The target was the lysozyme inhibitor LprI N-terminal domain-containing protein from Cupriavidus.

Target sequence: MTRIVRIALHTLASASLMFLSTAHATDIDCDPSATAANATQAQRLICESALFSMGYQRIYADQQRLLKARAITDADIAAFRKKRDRCDSASCLDTVFREWNAFASRARVP

Starting nanobody, numbered sequentially along the chain: EVQLVESGGGLVQPGGSLRLSCAASGFTGTIEGMGWFRQAPGQEREFVALITWSSGRTDYSDSAKGRFTISRDNAKNTVYLQMNSLKPEDTGVYFCAAAIRLYSGSGSSSKLYWGQGTQVTVSS

The two are predicted to dock like this:
Amino acid sequence: MTRIVRIALHTLASASLMFLSTAHATDIDCDPSATAANATQAQRLICESALFSMGYQRIYADQQRLLKARAITDADIAAFRKKRDRCDSASCLDTVFREWNAFASRARVP
Amino acid sequence: EVQLVESGGGLVQPGGSLRLSCAASGFTGTIEGMGWFRQAPGQEREFVALITWSSGRTDYSDSAKGRFTISRDNAKNTVYLQMNSLKPEDTGVYFCAAAIRLYSGSGSSSKLYWGQGTQVTVSS
Repeated sequence: MTRIVRIALHTLASASLMFLSTAHATDIDCDPSATAANATQAQRLICESALFSMGYQRIYADQQRLLKARAITDADIAAFRKKRDRCDSASCLDTVFREWNAFASRARVP
Repeated sequence: EVQLVESGGGLVQPGGSLRLSCAASGFTGTIEGMGWFRQAPGQEREFVALITWSSGRTDYSDSAKGRFTISRDNAKNTVYLQMNSLKPEDTGVYFCAAAIRLYSGSGSSSKLYWGQGTQVTVSS
């Protein structure tokens, strides 16, 4: 369902994300007004690199699904975000993302 | 303006195959990578696969690994997703995503773009 979808019909079905044709809402808001004042260096790197933005879209979506499946905990997500936010380089972020994806792959196994 | 146009979706029986394509156009710049996400009704969009443009490195979700293959044709600005051994769980809208660096005057910026999606239905 696109943004042209009838408001009452599926605005809620698209997960309360009905006013903009954005890919997904995450805990990182890459709106220029949101990233200027309070962003960590890691958040700026993610928003200024579309490959990291794509990589984070993957991680965030997987985290929501795994949390619902009880395969991970809120503490696992918090630990990831702490590591992410300590990064001050692309190399650091790449490592943190790769480590998360490996962890998530193991957690997904029933 | 940047456009991503997906094609190749359709209806297929379980165990069947489909090949998706996504062509990027309408820009002056450099593709840094492309990928595929999918979304079933009532669910969050889910990562399927990505490929980096320069090196050709690939990454897959666990559900795609071993069944799906992502590839690219740099000359055509096109990414492909070969989907084999399809299951009813693969049903959804498949979205192309592209990380594209645009150049202007004194600088550049990299942005993530999304296609409109192509429907894949796996049903007996």

All structures and binding effects described here were computational predictions, not measurements.

## Trial 1: A98L/K111N

The binder with A98L/K111N was predicted to bind less avidly than the starting design, which remained the current lead. In CDR3, A98 had only grazed target M54, and K111 target A50. The variant could not be placed reliably, and those marginal contacts did not reveal whether added bulk or lost charge was responsible.

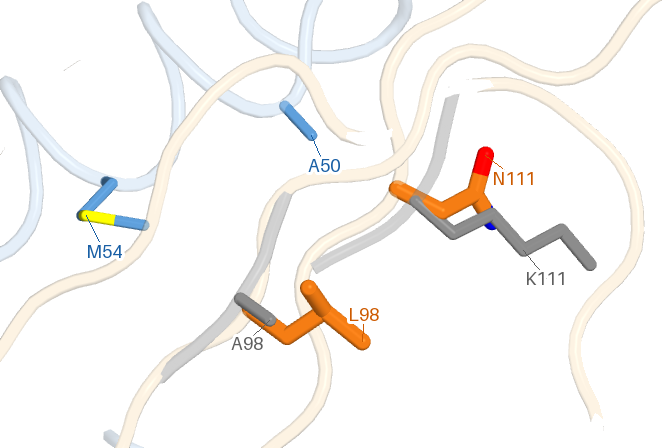
A98L/K111N beside target A50 and M54, with old side chains in gray, new ones in orange and target residues in blue. Throughout, dashed lines are the polar contacts of just the one model drawn; the text counts only contacts that most of the models share.

## Trial 2: A98V/L112Y

Between the current lead and the A98V/L112Y variant, the better predicted binder was the lead, by a wide margin. Binder L112, in CDR3, had rested against target M54, which A98 only brushed. No dependable complex emerged. Leucine may have fitted the methionine better than a larger, more polar tyrosine, although the branched valine could also have interfered.

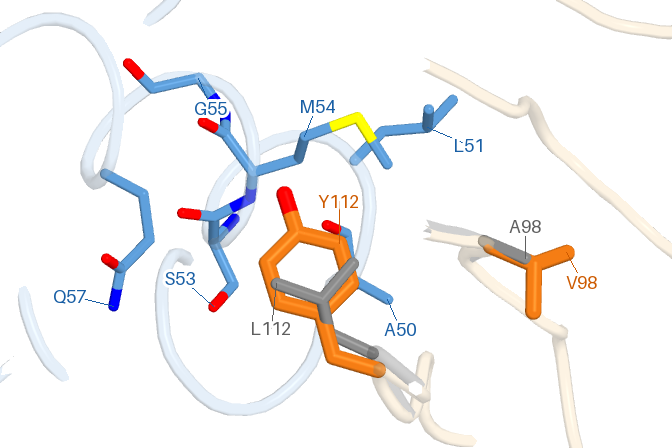
A98V/L112Y overlaid on the earlier pose, near target S53, M54 and Q57.

## Trial 3: A99R

With A99R, the complex was expected to form far less readily than with the current lead. The methyl group of A99, in CDR3, had nestled against A50 and L51 on a target helix. Arginine was probably too long and too polar for this close hydrophobic contact, though the variant's orientation remained uncertain.

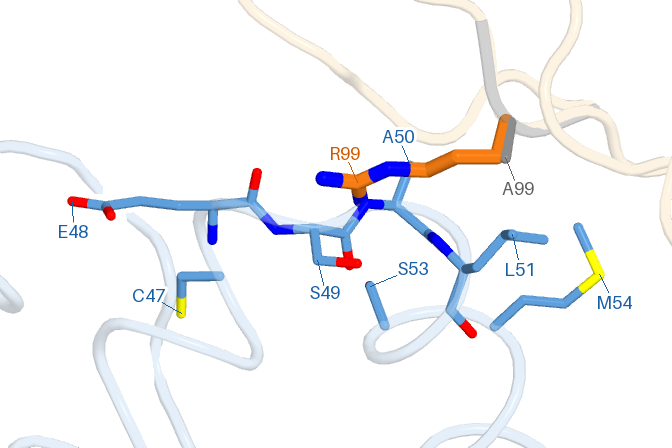
A99R overlaid on the earlier pose, near target A50, L51 and M54.

## Trial 4: G35P/R101Y

The G35P/R101Y binder was modelled as binding less avidly than the current lead. In CDR1, proline packed against target M54, which G35 had scarcely reached. In CDR3, R101 had lightly touched target E48, whereas tyrosine found no lasting partner.

Binder R45 gained hydrogen bonds to target Q57 and the A23 backbone, and binder E46 a salt bridge to target R65. However, binder F37 and A99 lost their packing with target M54 and L51 respectively, and binder D62 its hydrogen bond to target S105. The losses may have outweighed the gains, but neither mutation could be singled out.

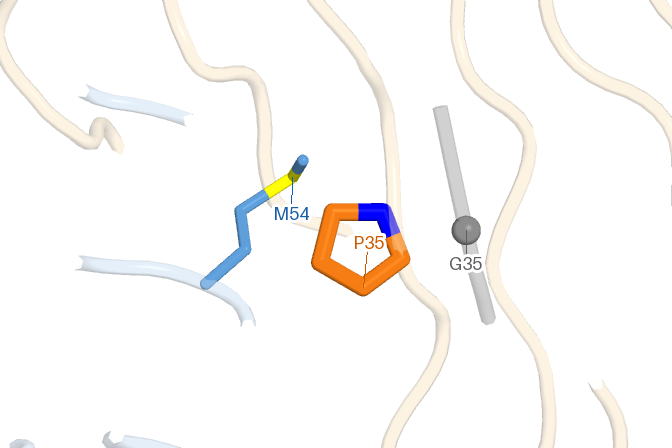
G35P beside target M54.

## Trial 5: A99P/L112R

Of the current lead and the A99P/L112R variant, the lead was predicted to bind better. The two original CDR3 residues had together covered target A50, L51 and M54. No trustworthy arrangement was found for the variant. Proline could have constrained the loop, while arginine could have brought an unpaired charge to a nonpolar patch.

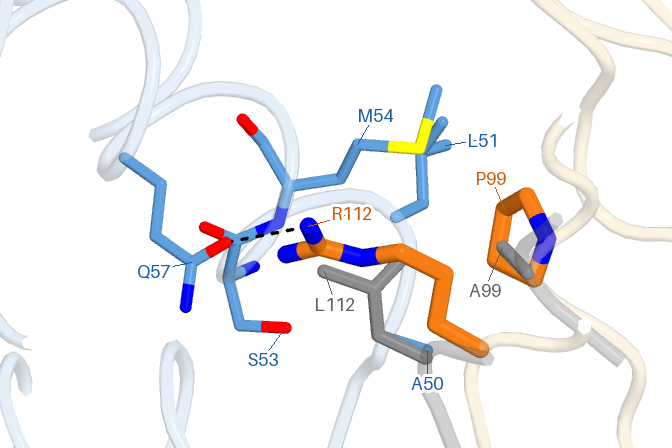
A99P/L112R with target A50, L51, S53, M54 and Q57.

## Trial 6: G35R/D59G

After G35R/D59G, the complex was computed to form much less readily than with the current lead. Binder D59, in CDR2, had made a salt bridge with target R58 that glycine could not supply. At binder position 35, a long cation replaced a glycine bordering target M54. Either change might have been costly, and the binding geometry was unresolved.

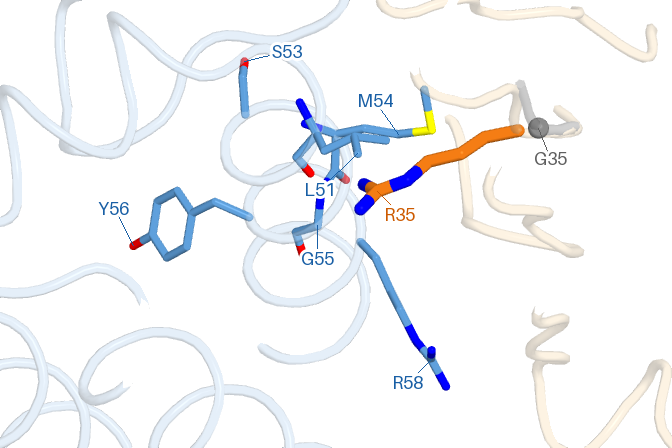
G35R overlaid on the earlier pose, near target L51, M54 and R58.

## Trial 7: G35R/L50R

The binder carrying G35R/L50R was expected to bind far less avidly than the current lead. Both G35 and the CDR2 residue L50 had lain at the edge of target M54. The variant yielded no reliable structure of the complex, but two arginines plausibly suited neither that hydrophobic side chain nor the positive charge of nearby target R58.

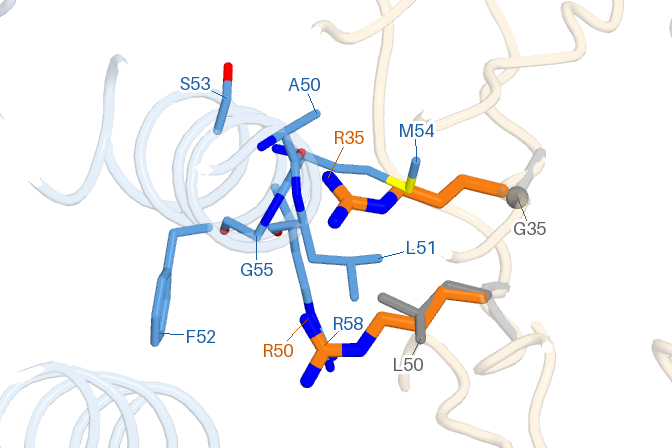
G35R/L50R overlaid on the earlier pose, near target L51, M54 and R58.

## Trial 8: R101S/S110F

When R101S/S110F was compared with the current lead, the lead was by far the stronger predicted binder. In CDR3, S110 had hydrogen-bonded to the backbone of target A50, and R101 had skimmed target E48. The new contacts could not be established. Phenylalanine lacks serine's hydroxyl and may have crowded the helix, although removing the arginine could also have contributed.

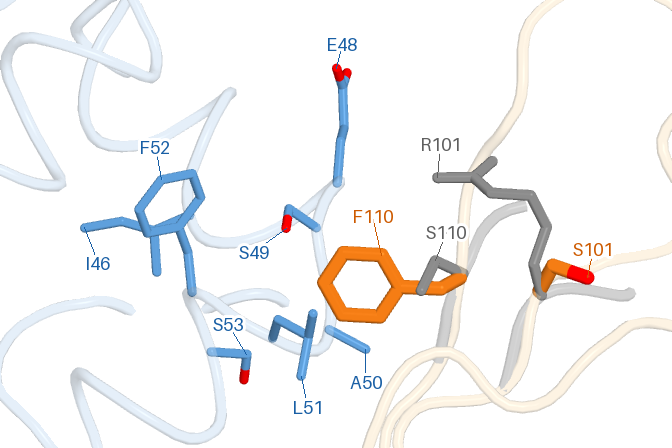
R101S/S110F overlaid on the earlier pose, near target E48, A50 and S53.

## Trial 9: L112P

With L112P alone, the complex was predicted to form far less readily than with the current lead. The mutation removed the leucine that had lain against target M54, and no convincing binding mode remained. Proline has a shorter reach and no backbone amide hydrogen, so lost packing, a distorted CDR3 or both could have accounted for the result.

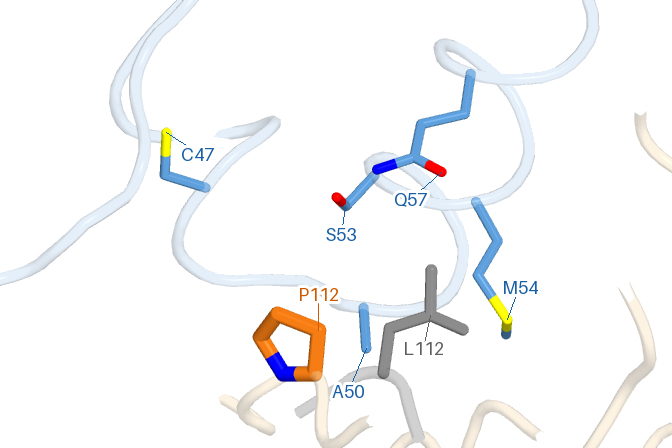
L112P with target C47, A50, S53, M54 and Q57.

## Trial 10: D59Y/S110L

The D59Y/S110L binder was computed to bind much less avidly than the current lead. Binder D59 had paired with target R58, and binder S110 had bonded to the target backbone at A50. Neither replacement offered the same polar chemistry, and both added bulk. With the variant's placement in doubt, the two effects could not be separated.

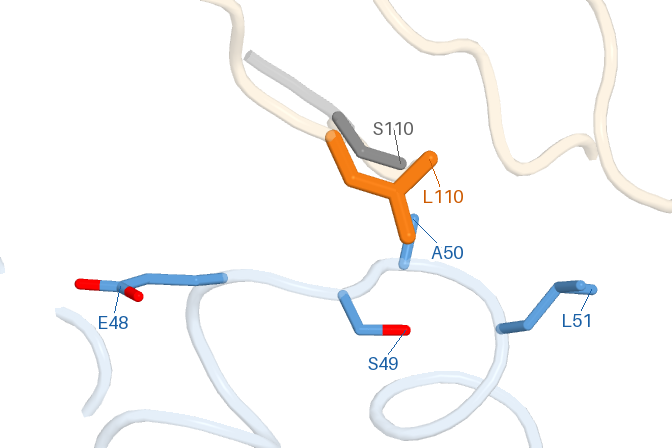
S110L overlaid on the earlier pose, near target E48, S49, A50 and L51.

## Trial 11: A99G/L112G

Between the current lead and A99G/L112G, the predictions strongly favored the lead. The glycines stripped CDR3 of side chains that had met target A50, L51 and M54, and no well-defined complex was obtained. Making room was apparently no substitute for nonpolar contact, and a more flexible loop may have added to the cost.

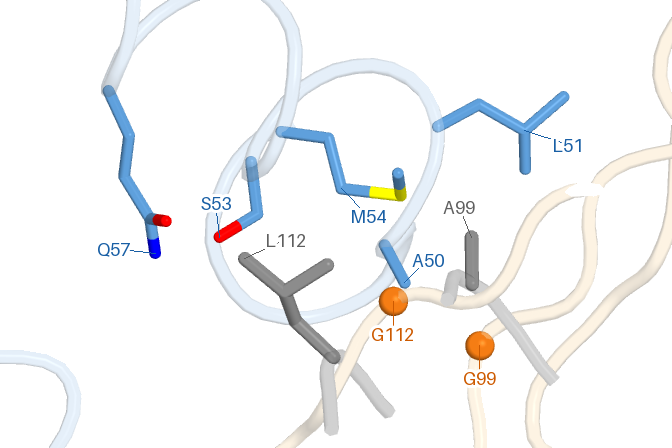
A99G/L112G with target A50, L51, S53, M54 and Q57.

## Trial 12: G33Y

After G33Y, the complex was expected to assemble much less readily than with the current lead. G33, in CDR1, had made only glancing contact with target L51 and M54. The variant could not be positioned with any certainty. The broad, rigid ring may have fitted poorly there, which did not rule out side chains of other shapes.

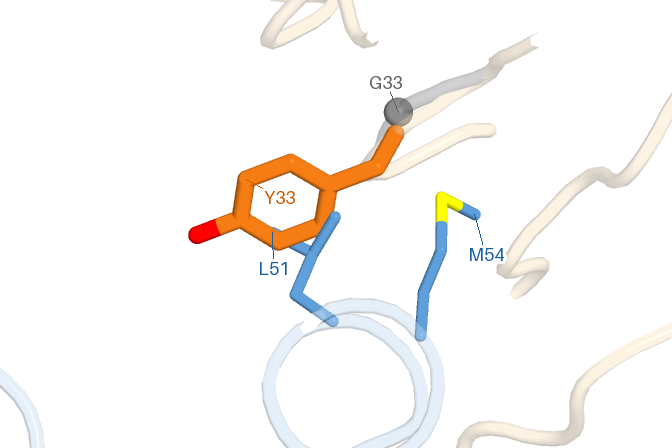
G33Y overlaid on the earlier pose, near target L51 and M54.

## Trial 13: G29S

The binder with G29S was predicted to bind more avidly than the current lead and took its place. Neither glycine nor serine at this CDR1 position made a persistent contact, but the binder shifted on the target. Binder L102 and S104 now packed against target P32, and binder A99 exchanged target L51 for M54. Binder E32 lost its packing with target L51, as did binder F37 with target M54.

Serine allows fewer backbone conformations than glycine, so it may have acted indirectly, shaping CDR1 in a way that let CDR3 reach a second patch.

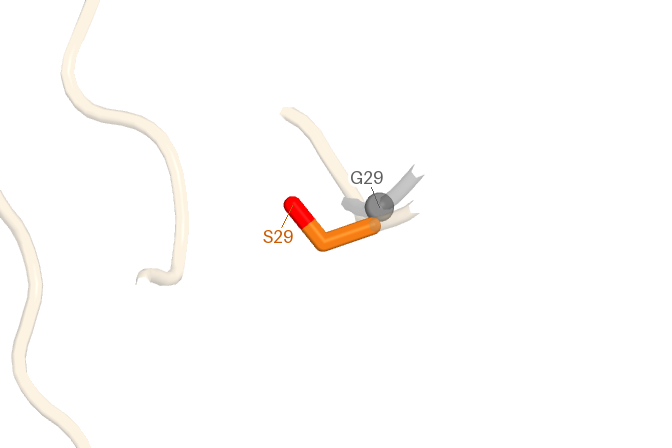
G29S, with the earlier binder overlaid on the variant's pose and no target residue close enough to draw.

## Trial 14: T30S/T52I

Of the current lead and its T30S/T52I variant, the variant was the better predicted binder, and both mutations were carried forward. Position 30, in CDR1, had no stable target contact before or after. In CDR2, isoleucine reached target A50 where threonine had found no steady partner, and the backbone of binder Y60 gained a hydrogen bond to target R58. The larger, nonpolar side chain at 52 offered a plausible explanation, but this trial did not isolate it.

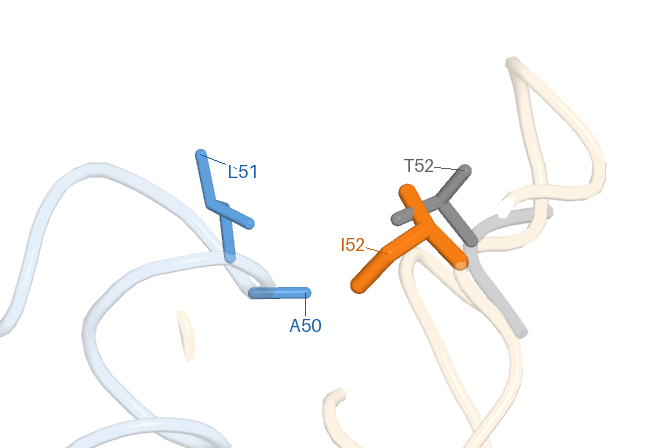
T52I beside target A50 and L51.

## Trial 15: M34V

With M34V, the complex was predicted to form about as readily as with the current lead, and the mutation was not retained. Either residue at this CDR1 position merely brushed target M54. Binder I52 gained packing against target L51, while binder S110 lost hydrogen bonds to target S53 and the A50 backbone. These changes may have offset one another or simply mattered little.

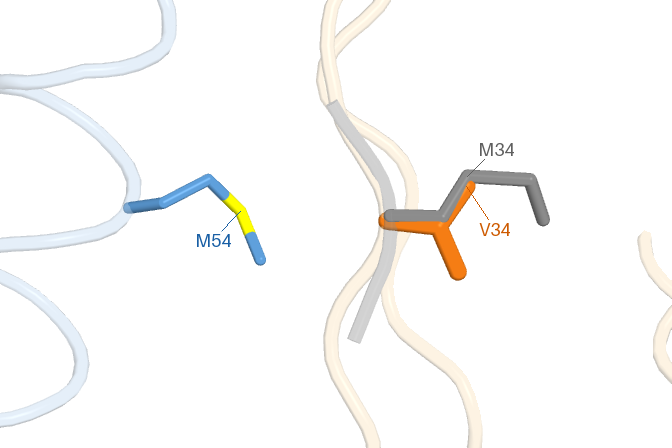
M34V beside target M54.

## Trial 16: G35Y

The G35Y binder was expected to bind less avidly than the current lead. Where glycine had hardly touched target M54, tyrosine packed against target L51 and M54 and hydrogen-bonded to the L51 backbone. However, the binder adopted a different orientation, suggesting that the ring made its contacts at the expense of the overall fit. A need for little bulk here was also consistent with the earlier proline and arginine variants.

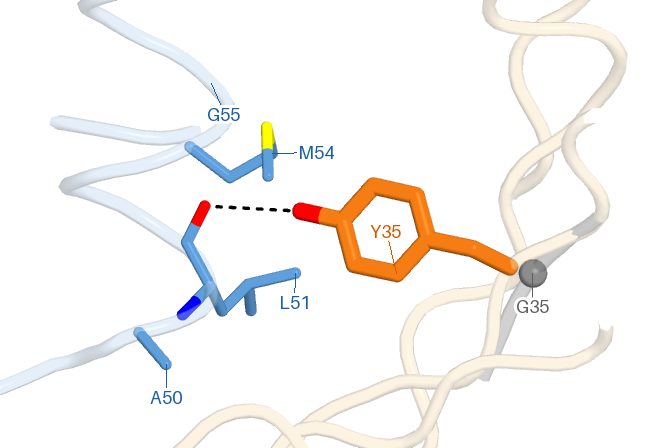
G35Y near target A50, L51, M54 and G55, with the earlier binder overlaid on the variant's pose.

## Trial 17: I52V

Between the current lead and the I52V variant, the lead was computed to bind better. Isoleucine had packed against target A50, whereas valine, one carbon smaller, only grazed target L51. The backbone of binder S110 also lost its hydrogen bond to target S53, and binder K111 its packing with target D31. Since valine resembles the original threonine in size, reach appeared to matter at position 52, beyond hydrophobicity alone.

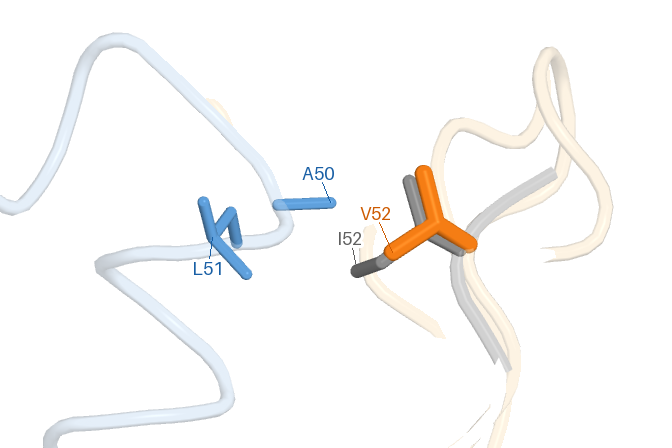
I52V beside target A50 and L51.

## Trial 18: G33M/L102V

After G33M/L102V, the complex was predicted to form more readily, and this variant became the current lead. G33 had only skirted target A50 and M54, but methionine lay against both and against target L51. Its flexible, unbranched chain may have followed the helix surface in a way that tyrosine could not. In CDR3, V102 kept leucine's contact with target P32 but gave up target D31.

Binder E32 and S110 gained packing against target A50, and binder F37 regained target M54. Meanwhile, binder L50 and I52 lost their packing with target M54 and A50 respectively, and binder Y60 its backbone bond to target R58. Contact thus seemed to move from CDR2 toward CDR1, although neither mutation was tested alone.

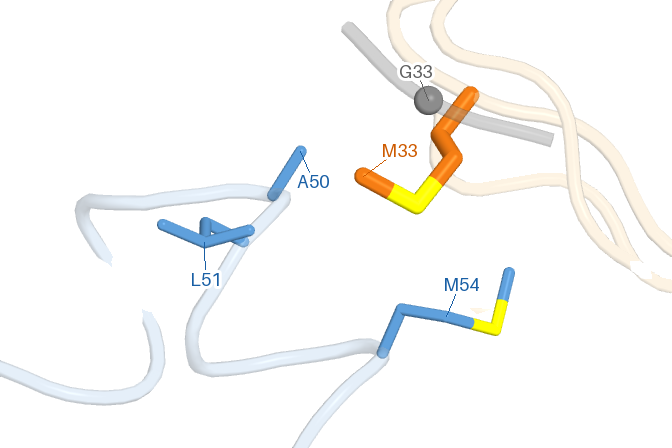
G33M beside target A50, L51 and M54.

## Trial 19: D59Y/V102K

The binder with D59Y/V102K was modelled as binding far less avidly than the current lead. The salt bridge from D59 to target R58 and the packing of V102 against target P32 both disappeared, and neither new residue found a consistent partner. In the framework, F37 lost contact with target A61, and R45 its hydrogen bond to target H24. Either mutation could have been responsible, though every variant lacking D59 had fared very poorly.

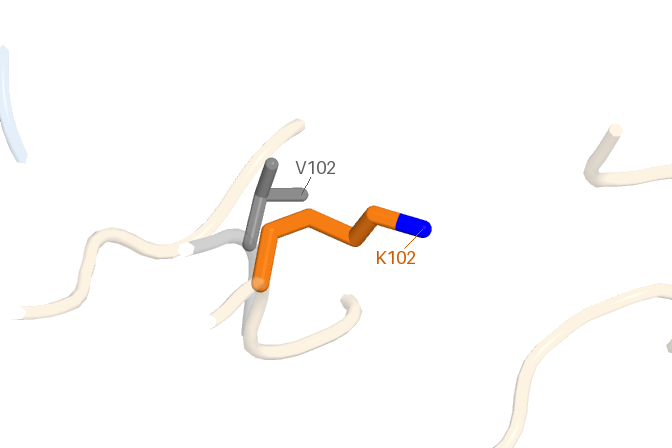
V102K, with the earlier binder overlaid on the variant's pose and no target residue close enough to draw.

## The final design and the target's preferences

The best design was that of trial 18, which carried G29S/T30S/G33M/T52I/L102V. It was predicted to bind far better than the starting nanobody, and its interface was modelled with confidence.

Final sequence: EVQLVESGGGLVQPGGSLRLSCAASGFTSSIEMMGWFRQAPGQEREFVALIIWSSGRTDYSDSAKGRFTISRDNAKNTVYLQMNSLKPEDTGVYFCAAAIRVYSGSGSSSKLYWGQGTQVTVSS

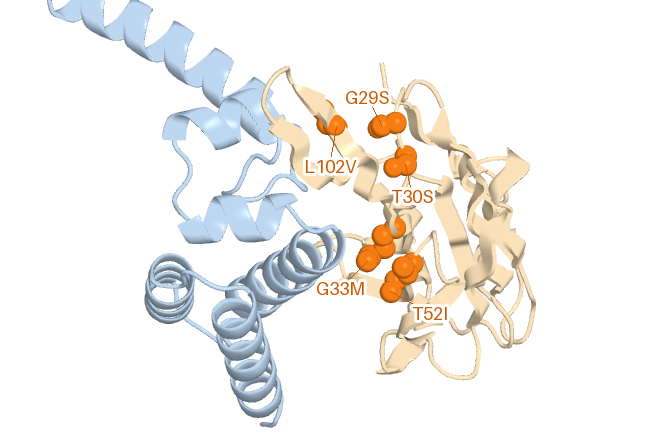
The final complex, with the target in pale blue, the binder in pale orange and side chains that differ from the start as orange spheres.

The predictions favored closely fitted nonpolar side chains over target A50, L51 and M54: a small alanine at binder position 99, leucine at 112 and a flexible methionine at 33, supported by framework F37. Isoleucine was preferred to valine at 52, although its direct packing did not persist in the final design. Binder V102 and S104 covered a second patch at target P32, and serine at 29 apparently helped indirectly.

Polar contacts surrounded this core. The favored designs kept aspartate at binder position 59 opposite target R58 and a small serine at 110 beside target C47, A50 and S53, though neither was mutated alone. Binder K111 formed a salt bridge with target D31. In the framework, E44 and E46 paired with target K68 and R65 respectively, and R45 and W114 met target H24, but these positions were never varied.

The predictions argued against arginine at binder position 99, proline at 112 and tyrosine at 33 or 35, with glycine preferred at 35 throughout. Less directly, the paired mutations cautioned against removing D59, enlarging S110, stripping CDR3 of its nonpolar side chains, or placing positive charge against the target's hydrophobic patches.